# Designing a minibinder for a Thalassospira DUF1795 domain-containing protein

The target is a DUF1795 domain-containing protein from Thalassospira.

Target sequence: MTIRKFALLCTISFAFALAGCSSKYRTDNHQVIETVAPGSSFYIMLPKDGIFGEINYMNSGQMLSNEVYRRLLPYSETVYRAENVEDLEEAFVRAAEKKLDFLIDPEILHWEDRATEWSGRPDRITIKYQAYQVDDKMLLVTSTLSASSKWATFGGDHPVDLLPVPTKQFVSSLLGKHLDIEQ

Starting binder: QYEERRRLRQKAGEKYVESYRKYREALRNGASEAEIEYLYRKTRELNRKYLELLEEDDEYEYYYYNQ

Nothing here is measured: all structures and binding effects are computational predictions.

## Trial 1

Q: The starting binder is the first template. Its second helix receives glutamine in place of Asn47 and leucine in place of Asp58. Asn47 hydrogen-bonds to the target backbone at Lys137 and Leu139. Asp58 touches target Leu109 and pairs with Lys128, but lies near negatively charged Glu107. What is the expected effect on binding?

A: Binding is expected to strengthen, and both edits enter the template. Gln47 keeps the Lys137 bond and rests against Leu139, while Leu58 meets Leu109 and Thr144. Nonpolar contact and relief from repulsion may outweigh the lost salt bridge.

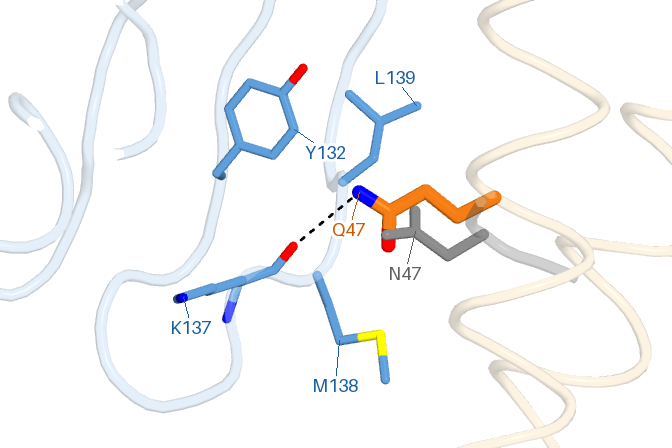
Glutamine in place of Asn47 near target Lys137 and Leu139, with the old side chain gray, the new orange and target residues blue. Here and below, any dashes link polar atoms that lie close in one sampled model; the text follows the consensus of the predictions, so the two can differ.

## Trial 2

Q: Helix 2 takes lysine in place of Tyr40 and aspartate in place of Glu61. Tyr40 lies against target Asp136 and Met138, bonding to the former's backbone; Glu61 sits near like-charged Asp28. Is predicted binding lower or higher?

A: Lower, so the template stands. Lys40 only grazes Asp136 and Met138, and Asp61 has no lasting partner. A flexible lysine probably covers methionine less well than an aromatic ring does.

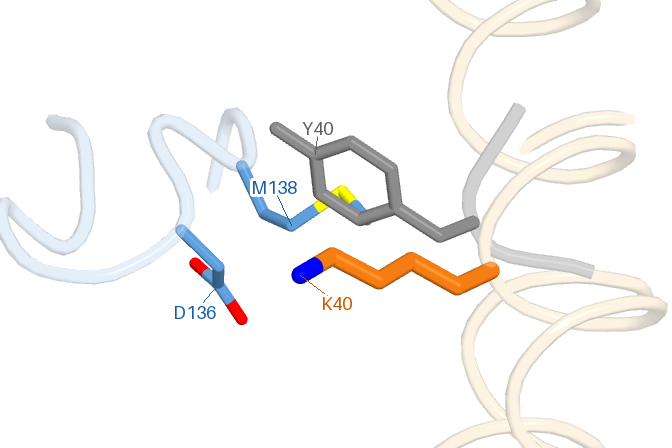
Lysine in place of Tyr40, beside target Asp136 and Met138.

## Trial 3

Q: Helix 2 gets lysine in place of Leu51, which touches target Leu139, and glutamine in place of Tyr62, which touches His110. Does this disrupt the modelled association?

A: Yes, modelled association weakens, and neither edit is kept. Lys51 leaves Leu139 to hydrogen-bond with Tyr132, and Gln62 bonds to the Leu109 backbone. These bonds may not repay the lost nonpolar packing.

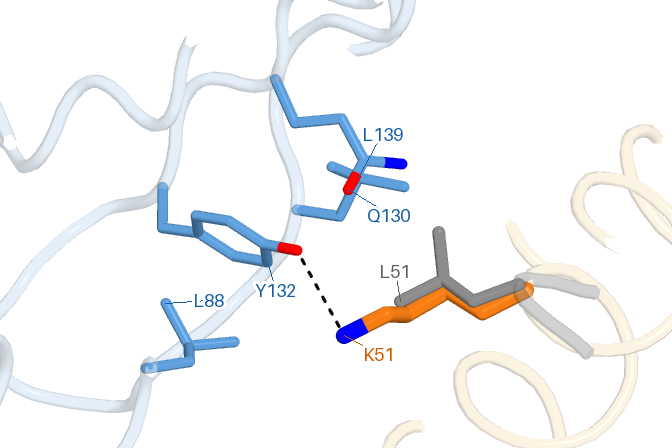
Lysine in place of Leu51, near target Tyr132 and Leu139.

## Trial 4

Q: Helix 2 carries tryptophan in place of Glu55, which is near like-charged target Glu107, and valine in place of Leu58, which contacts Leu109 and Thr144. Is the predicted binding an improvement or a regression?

A: A regression, leaving the template unchanged. Trp55 only brushes Glu107 and Lys128, while Val58 loses Thr144. Valine seems too short to span the patch, and it favors helices less than leucine does.

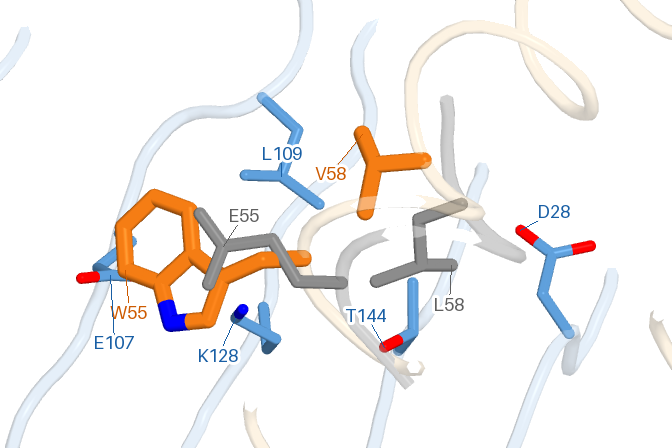
Valine in place of Leu58 and tryptophan in place of Glu55, with target Glu107, Leu109, Lys128 and Thr144.

## Trial 5

Q: Helix 1 has lysine in place of Arg24, which forms a salt bridge with target Glu34. Helix 2 has tryptophan in place of Gln47, which meets Leu139 and the Lys137 backbone. How is binding expected to respond?

A: It is expected to fall sharply, and the variant is dropped. No reliable bound arrangement emerges, so contacts cannot explain the result. Lysine preserves the charge, making tryptophan's bulk the likelier suspect.

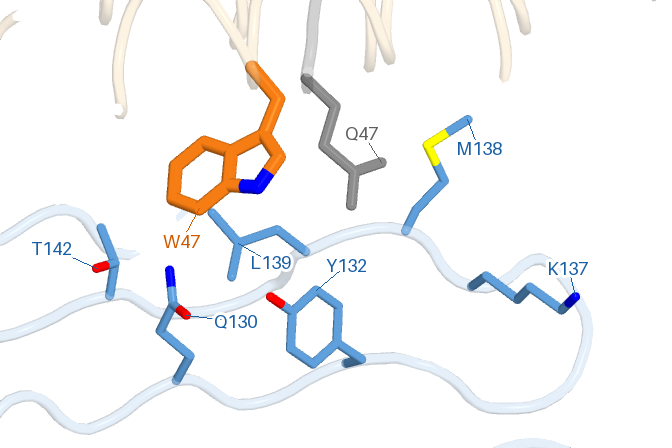
Tryptophan in place of Gln47, near target Lys137, Met138 and Leu139.

## Trial 6

Q: Helix 1 takes asparagine in place of Tyr20, which contacts target Ile33, Met138 and Leu140 and hydrogen-bonds to Glu34. Helix 2 takes glutamine in place of Asn66, which bonds to Arg124. Does predicted affinity rise or fall?

A: It falls steeply, and the template stays. The binder's placement becomes uncertain, but a small polar asparagine would plausibly leave the hydrophobic patch uncovered.

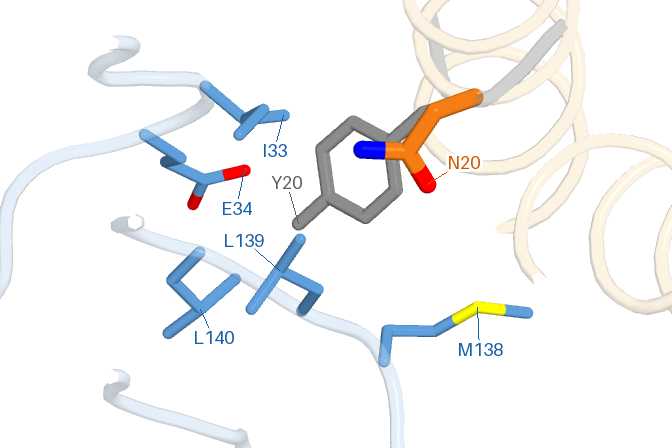
Asparagine in place of Tyr20, overlaid on the template's pose with target Ile33, Glu34, Met138 and Leu140.

## Trial 7

Q: Helix 2 receives tyrosine in place of Leu51, a partner of target Leu139, and isoleucine in place of Tyr65, which leans on Arg26. Is the computed association disrupted?

A: Yes, computed association suffers badly, and both edits are discarded. Tyr51 merely skims Gln130 and Tyr132, and Ile65 finds no stable contact. Like lysine earlier, tyrosine at 51 gives up Leu139, suggesting that leucine fits this spot better.

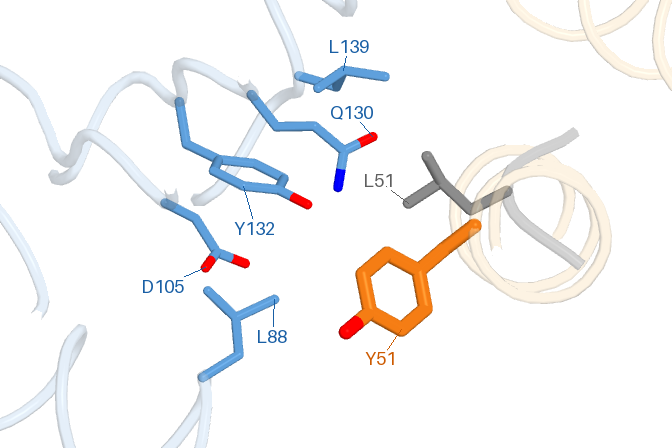
Tyrosine in place of Leu51, near target Gln130, Tyr132 and Leu139.

## Trial 8

Q: Helix 2 gets alanine in place of Glu61, near the target's acidic Asp28, and valine in place of Tyr62, which touches His110. Does the prediction improve on the template or regress?

A: It improves, and both edits carry forward. Ala61 makes no steady contact, while Val62 nestles against Leu109 and Thr126. Removing a repulsive charge, which aspartate retained in trial 2, may help, as may valine's compact nonpolar shape.

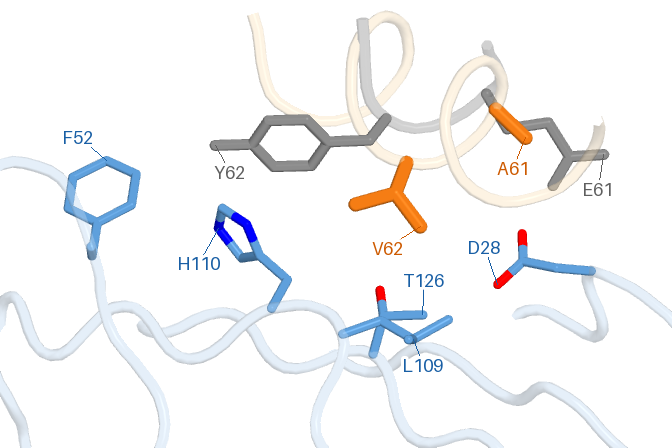
Valine in place of Tyr62 and alanine in place of Glu61, with target Asp28, Leu109, His110 and Thr126.

## Trial 9

Q: Helix 2 carries phenylalanine in place of Thr43, which touches target Met138, and tyrosine in place of Leu58, which touches Leu109 and Thr144. What effect on binding is expected?

A: A large loss is expected, so the template holds. Phe43 still meets Met138, and Tyr58 adds hydrogen bonds to Gln130, Thr142 and Thr144. However, the binder's Tyr20 loses Ile33 and Glu34. The added bulk may shift the whole binder, trading established contacts for new ones.

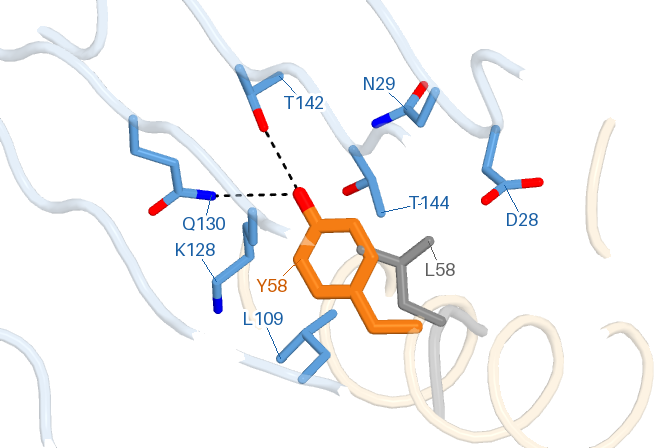
Tyrosine in place of Leu58, among target Leu109, Lys128, Gln130, Thr142 and Thr144.

## Trial 10

Q: Helix 2 has histidine in place of Arg44 and isoleucine in place of Gln47. Arg44 lies along target Lys137 and Met138; in this template, Gln47 bonds to the backbone of both Lys137 and Leu139. Is modelled binding lower or higher?

A: Lower, and neither edit stays. His44 keeps arginine's contacts and adds a bond to the Asp136 backbone. Ile47 touches Leu139, but its side chain cannot hydrogen-bond, which is the likelier cost.

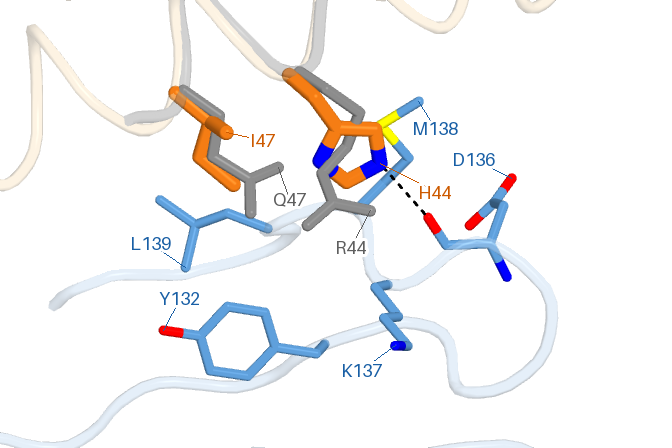
Isoleucine in place of Gln47 and histidine in place of Arg44, along target Asp136 to Leu139.

## Trial 11

Q: Helix 1 takes asparagine in place of Tyr16, which contacts target Ile33 and Leu139 and bonds to the latter's backbone. Helix 2 takes asparagine in place of Arg44, beside Lys137 and Met138. Is association predicted to be disrupted?

A: Yes, severely, and the template is retained. The prediction yields no dependable placement. Both edits shorten side chains that cover nonpolar surface, so either could be responsible.

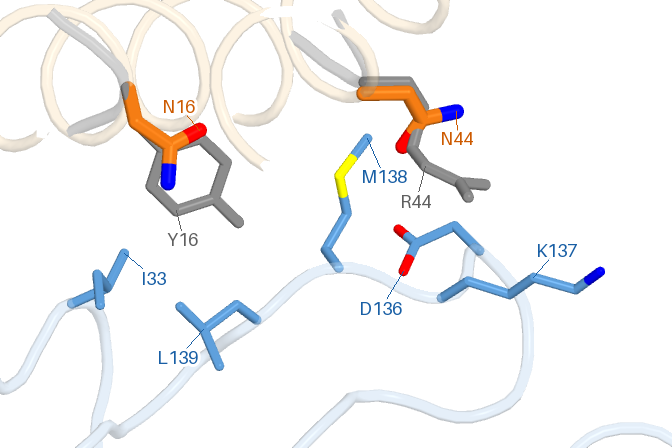
Asparagine in place of both Tyr16 and Arg44, overlaid on the template's pose with target Ile33, Lys137, Met138 and Leu139.

## Trial 12

Q: Helix 2 receives valine in place of Tyr40, which covers target Asp136 and Met138, and arginine in place of Gln47, which bonds to the Lys137 and Leu139 backbone. Is predicted binding improved or set back?

A: It is set far back, and the edits are rejected. Val40 reaches only Met138, while Arg47 loses the Leu139 bond and glutamine's contact with Met138. The binder's Arg44 also leaves Lys137, suggesting a looser hold along this stretch.

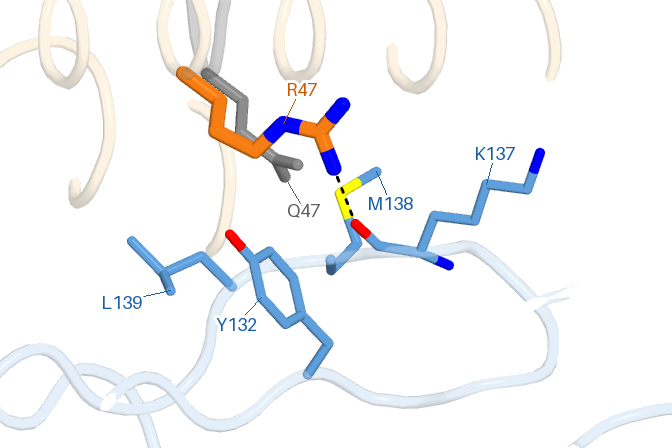
Arginine in place of Gln47, near target Lys137, Met138 and Leu139.

## Trial 13

Q: Helix 1 gets isoleucine in place of Gly13, and helix 2 gets aspartate in place of Glu55. Neither old residue consistently touches the target in this template. What is the expected effect on binding?

A: Binding is expected to be enhanced, and both edits join the template. Ile13 packs against target Gln31, and Asp55 forms a salt bridge with Lys128. Either contact could help, and replacing flexible glycine may also steady the helix.

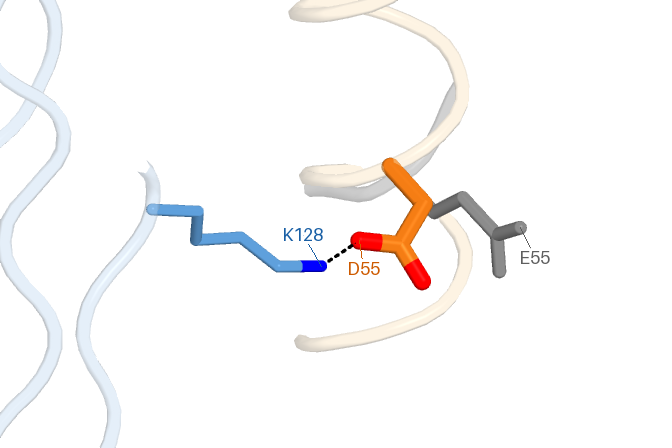
Aspartate in place of Glu55, beside target Lys128.

## Trial 14

Q: Helix 2 carries glutamate in place of Arg44, which touches target Met138 and like-charged Lys137, and isoleucine in place of Leu58, now against Leu109, Lys128 and Thr144. Does computed affinity go down or up?

A: Down, so the template remains. Glu44 scarcely reaches Met138, and Ile58 keeps only Thr144. Packing seems to matter more than charge at 44, and isoleucine, like valine, branches near the backbone and may fit 58 poorly.

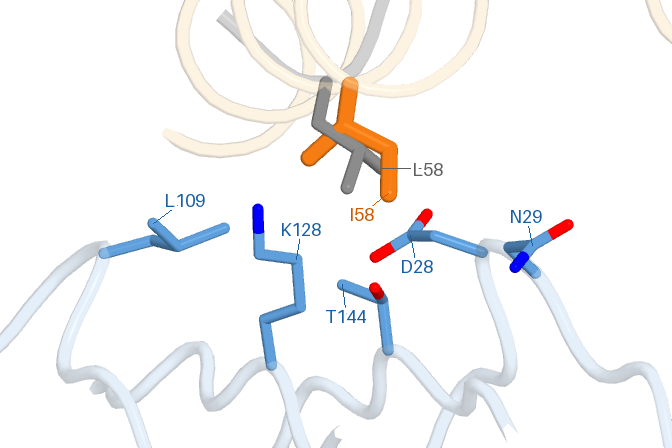
Isoleucine in place of Leu58, with target Leu109, Lys128 and Thr144.

## Trial 15

Q: Helix 1 has leucine in place of Tyr20, which contacts target Ile33, Glu34 and Met138. Helix 2 has aspartate in place of Tyr65, which rests on Arg26. Does this disrupt the predicted association?

A: No, predicted association is essentially unaffected, and the template is kept. Leu20 retains only Met138. Asp65 forms a salt bridge with Arg26, though near acidic Asp28, and the binder's Arg24 pairs with Asp136. Gains may offset losses, and leucine, unlike asparagine, preserves some nonpolar cover at 20.

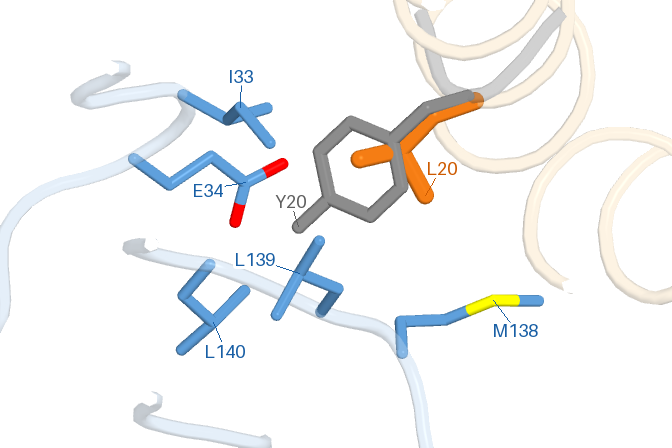
Leucine in place of Tyr20, near target Ile33, Glu34 and Met138.

## The best design

The template from trial 13 is best overall, with a confidently modelled interface and far better predicted binding than the start. It carries the edits to Ile13, Gln47, Asp55, Leu58, Ala61 and Val62.

Final binder: QYEERRRLRQKAIEKYVESYRKYREALRNGASEAEIEYLYRKTRELQRKYLELLDEDLEYAVYYYNQ

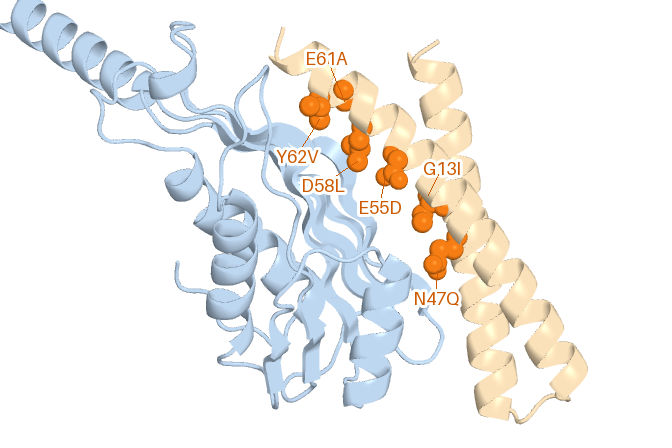
The final complex, with the target pale blue, the binder pale orange and changed side chains as orange spheres.

## What this target wants

Because edits come in pairs, each position's role is an inference. The predictions favor covering target Ile33, Met138 and Leu139 with large side chains: the binder's Tyr16, Tyr20, Tyr40 and Arg44. Leucine may suffice at 20, and Gln47 supplies hydrogen bonds to the target backbone.

Further along helix 2, the predictions favor leucine at 51, and Leu58 and Val62 against target Leu109. They also favor Asp55 opposite target Lys128, uncharged Ala61 near target Asp28 and, in helix 1, Ile13 against target Gln31.

They disfavor asparagine at 16 or 20, replacing Tyr40, Arg44 or Gln47 with the alternatives tried, lysine or tyrosine at 51, and valine, isoleucine or tyrosine at 58. Extra hydrogen bonds appear to offer little when they cost established packing.